# Mutations in a minibinder against RsmD

The target is the 16S rRNA (guanine(966)-N(2))-methyltransferase RsmD from Clostridia.

Target sequence: MIAGSARGIPLMTPRGSSTRPTGDKVKEALFSILTPRLPEANFLDLFAGTGQIGLEAASRDAGQVVLIESAPQCLQVIRENIIKTRLADKVALMSVDVFWAVHKLRHNGRKFDIIFLDPPYNRAYATLNRLADDLQALLAPAGLLVLEHDAKEATQPFVTNLKLSRSCQYGASMLSFYQL

Starting binder sequence: SEEKDRVEDRLLPALGELFDDGDDSDERLGEAQAYVNIIKAGVAAAQNPEELEAVYQKIKAALQ

The predicted pose of the binder on its target:
């Protein structure tokens, strides 16, 4: 954890994983950009993995954070990380398939100020295209959608009402920012 | 495949209706995930568009 109420708390990772130096650099750059939007923000972390992004947002005064993850090895890790960081009051885990989760959140009338997703490699644009209608409906009018993807991932034609407003490359990773 | 993804996405409204009861507990979400697993398995097993449409109609009826 880089900053906020859980600063300095190490997060658990699935067995066999190692901490990536570029991952920490990307996380710091992301939150440097997000800082003005974070206080009391509703935050959605799709493909949450260890929960590192959503938990950092909650630690930095986000209002409510929803983590979506379905992989069993990640779910165990996320639950332990929520306990370690003492962020359970701010963080909700949806332990279901991401495509169904966004549909359910939309059906419930949910809105998010920040939506973050880090889909499987080589599928970031395809995944965003498949989710686009639901994510557009979930995004607050002044909200920001952030896609983390490999800088080498081939660009596909993208059809959505979401507009690309910023792209930033950090080594092998890229952050792409979309707005309504 | 893209066609199989579309069939899965067509079934989401019916799944949403079935689980539109205000219960967001981990147990209730696990029940919904079990249906998602059935949908994915049925769609993956289809070998042609006719089978895929039959799977869609069968699952859609079961979710009502």
């Amino acid at each position: 954890m880089i900053a906020g109420s859980a600063r300095g708390i190490p997060l658990m990772t699935p067995r066999g994983s190692s901490t990536r130096p570029t991952g920490d650099k990307v996380k710091e750059a992301l939150f440097s950009i997000l800082t003005p939007r974070l206080p009391e923000a509703n935050f959605l972390d799709l493909f949450a993995g260890t929960g590192q992004i959503g938990l950092e947002a909650a630690s930095r005064d986000a209002g409510q954070v929803v983590l979506i993850e379905s992989a069993p090895q990640c779910l165990q890790v996320i639950r332990e990380n929520i306990i370690k960081t003492r962020l359970a009051d701010k963080v909700a885990l949806m332990s279901v398939d991401v495509f169904w989760a966004v549909h359910k959140l939309r059906h419930n009338g949910r809105k998010f100020d920040i939506i973050f997703l880090d889909p499987p490699y080589n599928r970031a644009y395809a995944t965003l295209n498949r989710l686009a209608d639901d994510l557009q409906a979930l995004l607050a009018p002044a909200g920001l959608l952030v896609l983390e993807h490999d800088a080498k991932e081939a660009t596909q034609p993208f059809v959505t009402n979401l507009k690309l407003s910023r792209s930033c490359q950090y080594g092998a990773s890229m952050l792409s920012f979309y707005q309504l | 495949s893209e066609e199989k993804d579309r069939v899965e996405d067509r079934l989401l409204p019916a799944l949403g209706e079935l689980f539109d009861d205000g219960d967001d507990s981990d147990e209730r979400l696990g029940e919904a995930q079990a249906y998602v697993n059935i949908i994915k398995a049925g769609v993956a097993a289809a070998q042609n568009p006719e089978e895929l449409e039959a799977v869609y109609q069968k699952i859609k009826a079961a979710l009502q």

Every structure and outcome described here is a computed prediction rather than a measurement.

## G22D

Gly22 sits in a binder loop and makes no steady contact with the target. The predicted verdict on G22D is that it is beneficial, and this variant becomes the current lead.

Asp22 only grazes the target's Asn108, but two other binder residues gain contacts: Asp21 makes a backbone hydrogen bond to Lys104, and Asp26 a salt bridge with Arg79. Replacing a flexible glycine may settle the loop in a shape that favors both.

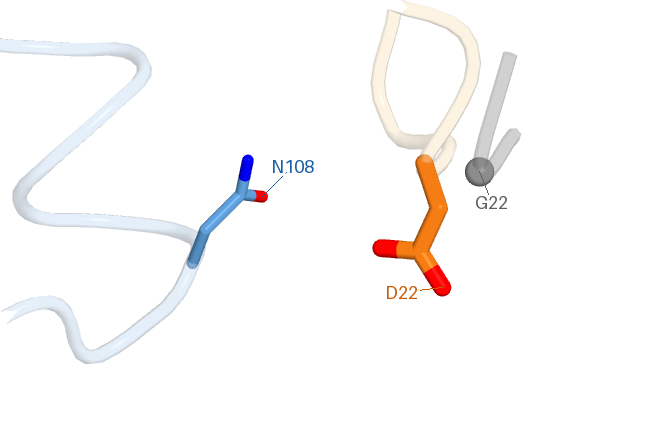
G22D near the target's Asn108, with the old side chain gray, the new one orange and target residues blue. Only one of the repeated predictions is pictured each time, with dashes for its possible hydrogen bonds; the description keeps to bonds found in a majority of the models.

## A32M

Ala32, in the binder's second helix, rests against the target's Trp100. With A32M, predicted affinity for the target decreases, so alanine stays.

Met32 reaches both Val96 and Trp100, but the binder's Leu12 loses its packing against Phe99. The longer side chain probably crowds a snug spot and shifts the neighboring helix.

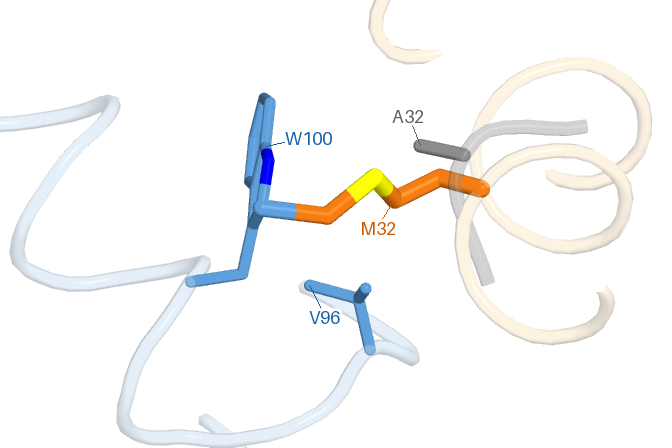
A32M with the target's Val96 and Trp100.

## K40Y

Lys40, further along the second helix, forms a salt bridge with the target's Asp97 while lying near the similarly charged Arg130. Predicted binding under K40Y is preserved, and the current lead is unchanged.

Tyr40 packs against Asp97 and hydrogen-bonds to it. Giving up the salt bridge may be offset by this new bond and by relief from the repulsion with Arg130.

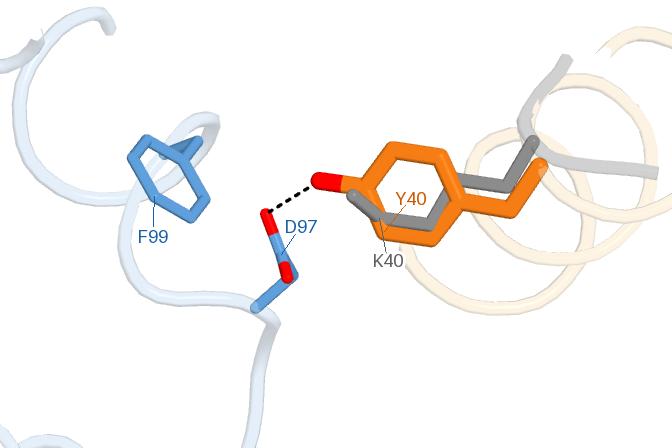
K40Y with the target's Asp97 and Phe99.

## G16R

Gly16, in the binder's first helix, makes only glancing contact with the target's Trp100. Consider G16R, which is predicted to worsen binding and is not kept.

The variant has no reliable bound pose, so its contacts cannot explain the result. One possibility is that arginine is too long and too charged to sit beside the tryptophan.

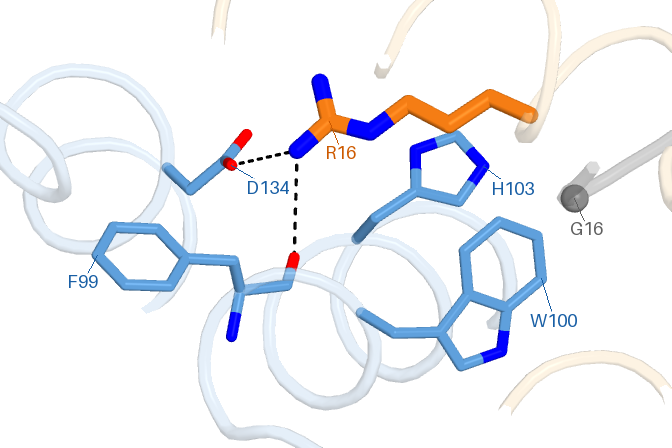
G16R with the target's Phe99, Trp100, His103 and Asp134.

## D24N

In the current lead, the binder's loop residue Asp24 lightly brushes the target's Lys104 and Asn108. If D24N is made, the binder is expected to bind about equally well, and the mutation is not carried forward.

Asn24 skims Met94 and Lys104, and the binder's Leu29 gains packing against Lys104. The negative charge at position 24 appears to contribute little in this design.

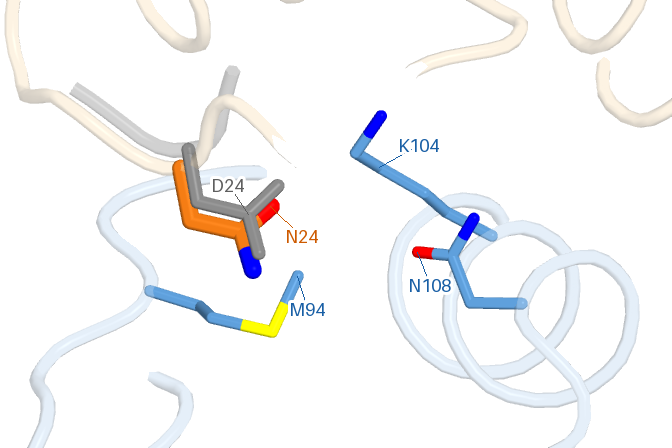
D24N with the target's Met94, Lys104 and Asn108.

## L12Q

Leu12, in the binder's first helix, packs against the target's Phe99 and Trp100 and makes a backbone hydrogen bond to Trp100. With L12Q, the binder falls far short of the current lead in predicted binding, so leucine stays.

No dependable pose emerges. The likely cause is that glutamine's polar amide is costly to strip of water and bury against two aromatic rings.

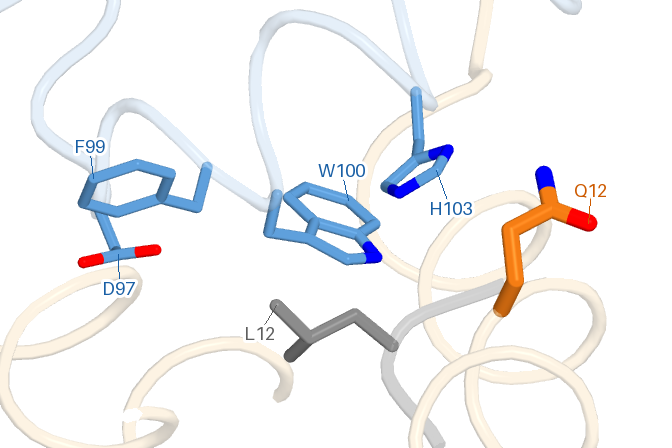
L12Q, laid onto the earlier design's pose, with the target's Asp97, Phe99, Trp100 and His103.

## E8W

Glu8, a turn earlier in the binder's first helix, forms a salt bridge with the target's Arg130. The computed verdict on E8W is that it is detrimental, and it is dropped.

This variant also cannot be placed on the target with confidence. Tryptophan removes a charge that complements Arg130 and adds considerable bulk, and either change could be responsible.

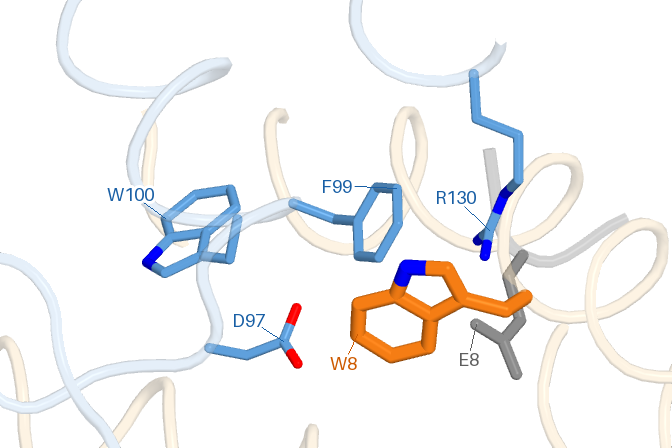
E8W with the target's Asp97, Phe99, Trp100 and Arg130.

## V36I

Val36, in the binder's second helix, lies against the target's Asp97 and Trp100. With V36I, affinity is expected to increase, and the variant becomes the current lead, carrying G22D with it.

Ile36 touches the same two residues, and the binder's Asp26 gains a hydrogen bond to Ser95. Isoleucine keeps valine's branched shape and adds one carbon, which may fill the space beside Trp100 more completely.

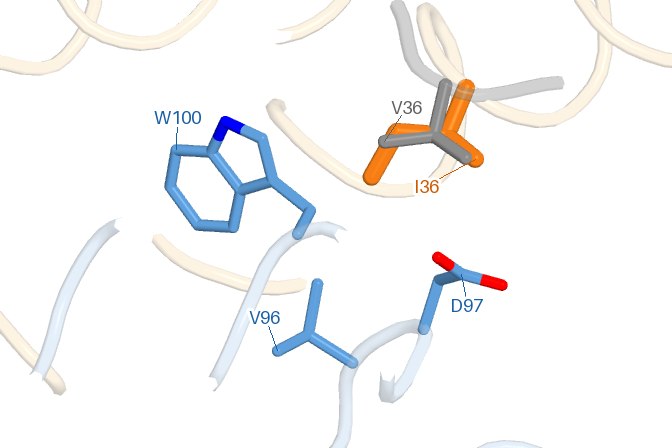
V36I with the target's Val96, Asp97 and Trp100.

## P13K

Pro13 lies within the binder's first helix and packs against the target's His103. Predicted binding under P13K is improved, so the mutation joins G22D and V36I in the current lead.

Lys13 still packs against His103, while the binder's Asp24 loses a salt bridge with Lys104, so the contacts do not account for the gain. Proline lacks the backbone NH needed for helical hydrogen bonding, and replacing it may give a more regular helix.

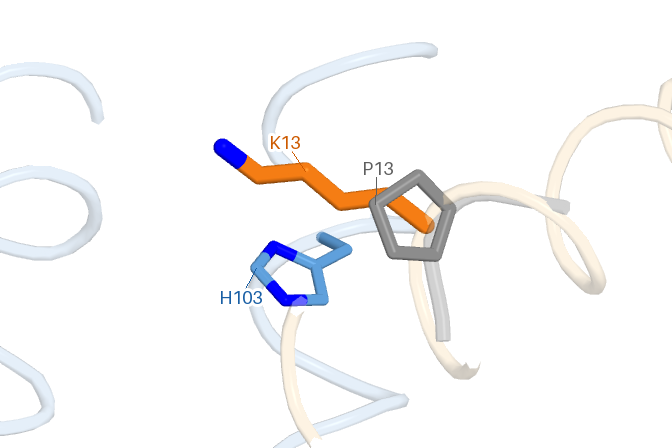
P13K with the target's His103.

## I36V

The binder's Ile36 packs against the target's Asp97 and Trp100 in the second helix. Consider I36V, a return to the starting residue, which is predicted to weaken binding. Isoleucine is retained.

Val36 keeps both partners, but the binder's Leu12 loses its backbone hydrogen bond to Trp100. Isoleucine is thus favored both with and without Lys13, which supports the idea that its extra carbon helps seat the tryptophan.

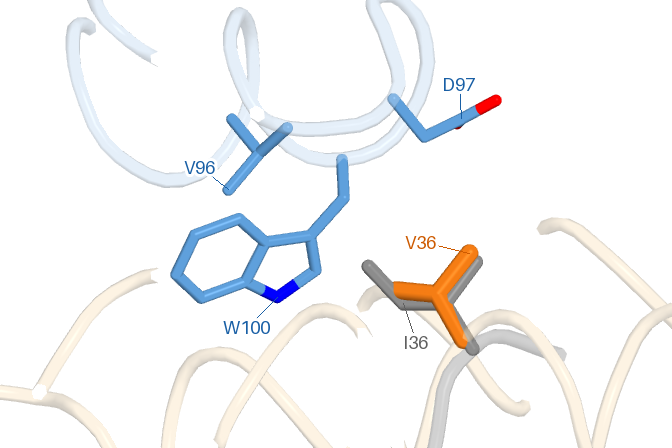
I36V with the target's Val96, Asp97 and Trp100.

## D9L

Asp9, in the binder's first helix, forms a salt bridge with the target's Arg130. If D9L is made, the binder is predicted to bind far worse, and aspartate stays.

Leu9 packs against Phe99 instead. The binder's Asp24 regains its salt bridge with Lys104, but Leu12 loses its backbone hydrogen bond to Trp100. A new hydrophobic contact seems a poor substitute for the charge pair with Arg130.

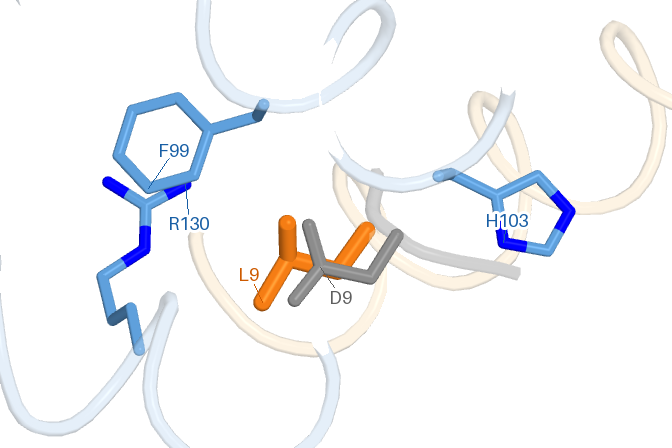
D9L with the target's Phe99, His103 and Arg130.

## D26G

Asp26, near the start of the binder's second helix, makes a salt bridge with the target's Arg79. With D26G, the binder underperforms the current lead in predicted binding, so the mutation is set aside.

Gly26 has no lasting contact with the target, though the binder's Asp9 gains packing against Arg130. Losing the salt bridge probably explains the drop, and glycine may also loosen the helix.

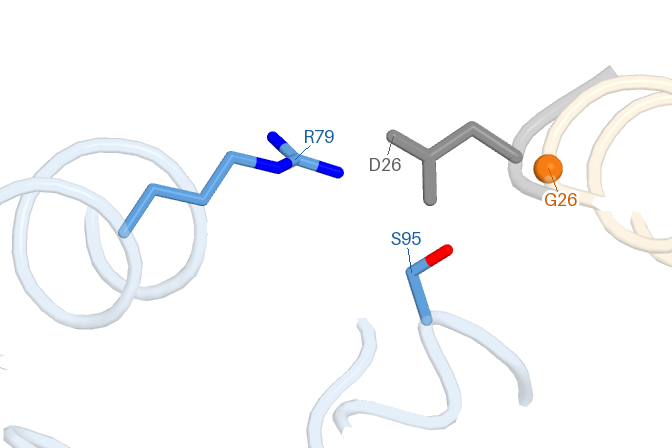
D26G with the target's Arg79 and Ser95.

## D5Y

Asp5, early in the binder's first helix, packs against the target's Arg130 and forms a salt bridge with it. D5Y is predicted to be inconsequential, and the current lead stands.

Tyr5 keeps the packing and hydrogen-bonds to the target's Arg123, while the binder's Lys13 loses its packing against His103. The new bond may compensate for the losses, or this salt bridge may simply matter little.

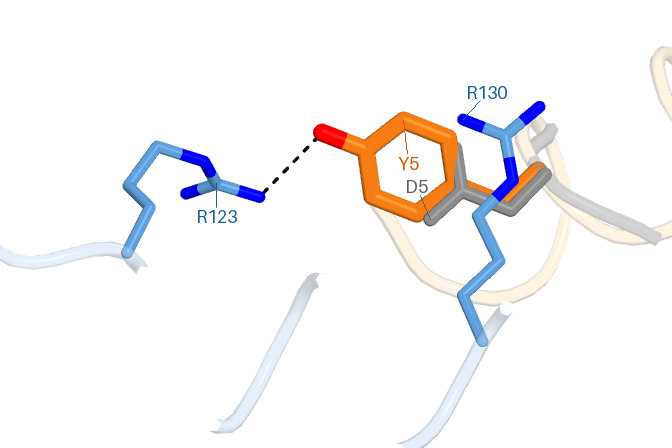
D5Y with the target's Arg123 and Arg130.

## D9A

This mutation shortens the binder's Asp9, the first-helix residue paired with the target's Arg130, to a methyl group. With D9A, predicted affinity decreases sharply, and the variant is discarded.

Ala9 scarcely reaches Arg130. The binder also loses Leu12's backbone hydrogen bond to Trp100 and Lys13's packing against His103. Since small alanine and larger leucine both fare so poorly, the missing carboxylate is the likeliest cause, and it may hold this whole stretch of helix in position.

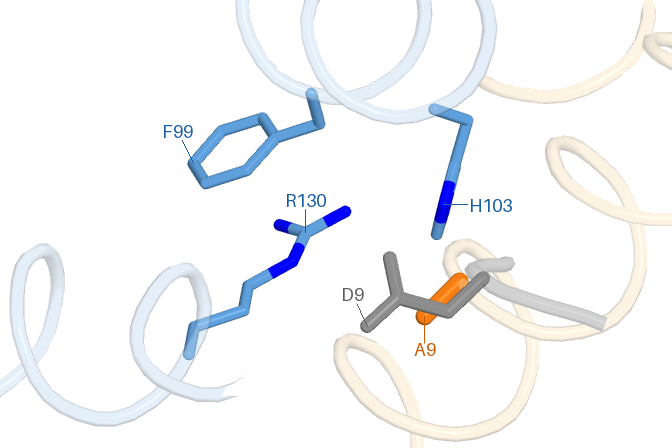
D9A with the target's Phe99, His103 and Arg130.

## L12F

The binder's Leu12 lies against the target's Phe99 and Trp100, with its backbone hydrogen-bonded to Trp100. Modelled binding under L12F is essentially preserved, and leucine remains in the current lead.

Phe12 keeps all of these interactions, although the binder's Lys13 no longer packs against His103, nor Lys40 against Asp97. The site appears to accept either hydrophobic side chain, with no net reward for the larger ring.

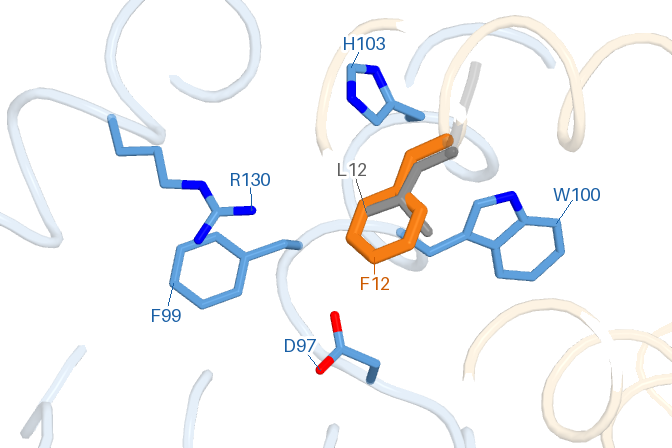
L12F with the target's Asp97, Phe99, Trp100, His103 and Arg130.

## L12E

Here the binder's Leu12, which packs against the target's Phe99 and Trp100, gives way to an acidic residue. Consider L12E, which is predicted to worsen binding greatly and is not adopted.

As with glutamine, no trustworthy pose is found. Taken together, the three substitutions suggest that position 12 needs a nonpolar side chain to cover the target's aromatic rings.

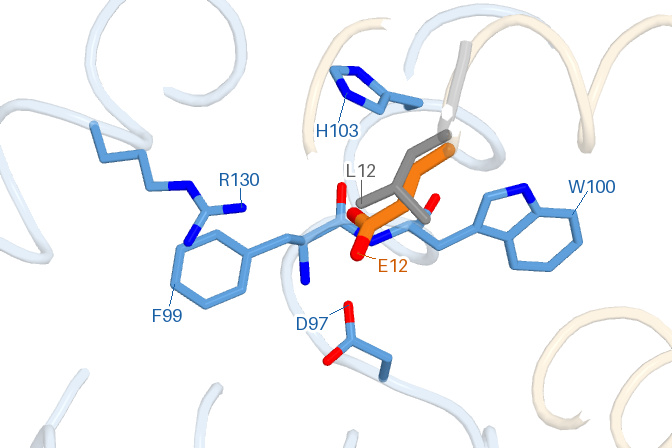
L12E, laid onto the earlier design's pose, with the target's Asp97, Phe99, Trp100, His103 and Arg130.

## D5N

The binder's Asp5 contacts the target's Arg130 through both packing and a salt bridge. If D5N is made, the binder is expected to bind about as well as before, so the current lead is unchanged.

Asn5 packs against Arg130 and hydrogen-bonds to it. With two neutral replacements tolerated, the charge at position 5 looks dispensable, unlike that at position 9, even though both aspartates pair with the same arginine.

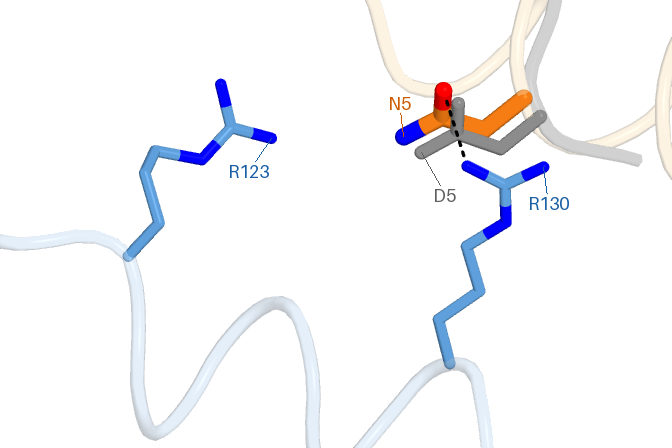
D5N with the target's Arg123 and Arg130.

## G16V

Gly16, in the binder's first helix, has no side chain and only just meets the target's Trp100. With G16V, the binder far outperforms the current lead in predicted binding and takes its place.

Val16 packs against Trp100, His103, Lys104 and His107, and the binder's Asp9 gains packing against Arg130. Glycine probably left a hollow against this target helix, which compact, nonpolar valine can fill and long, charged arginine could not occupy comfortably.

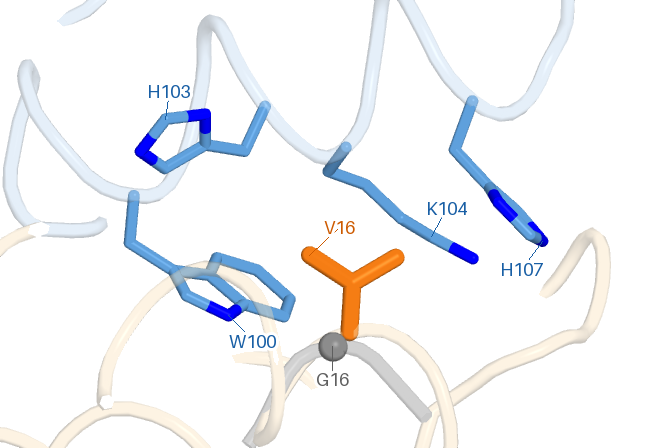
G16V with the target's Trp100, His103, Lys104 and His107.

## The final design

The best design overall combines P13K, G16V, G22D and V36I. It is predicted to bind far better than the starting design, and its interface is modelled with confidence.

Final binder sequence: SEEKDRVEDRLLKALVELFDDDDDSDERLGEAQAYINIIKAGVAAAQNPEELEAVYQKIKAALQ

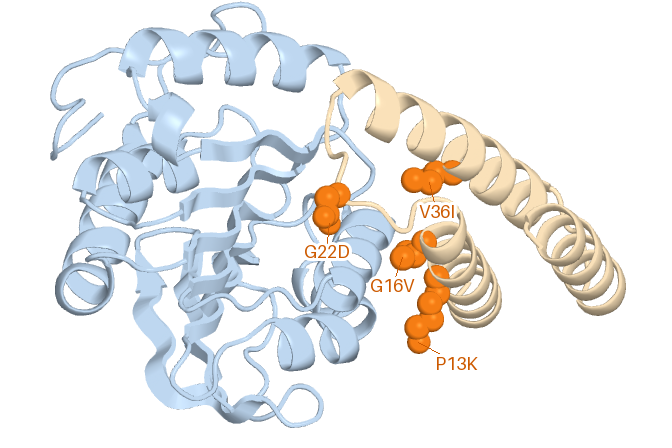
The whole final complex, with the target pale blue, the binder pale orange and side chains that differ from the start as orange spheres.

## What this target wants from a binder

The predictions favor a close hydrophobic fit around the target's Trp100, which is contacted by the binder's Leu12, Leu15, Val16, Phe19, Ala32 and Ile36. Of the residues tried, position 12 suits leucine or phenylalanine, position 16 valine, position 32 alanine, and position 36 isoleucine. Size appears to matter, since methionine at 32 adds a contact yet lowers predicted affinity.

Around this core, the predictions favor acidic binder residues facing the target's arginines: Asp9 above all and Glu8 at Arg130, and Asp26 at Arg79. They also prefer lysine to proline at binder position 13 and aspartate to glycine at 22, possibly for reasons of backbone shape. Positions 5, 24 and 40 tolerate the neutral replacements tried, so a modelled salt bridge does not by itself mark a residue as essential.

The changes predicted to cost most, and so the first to avoid, are a polar or charged side chain at binder position 12 and loss of the carboxylate at position 9. Tryptophan at 8, arginine at 16 and glycine at 26 are also disfavored.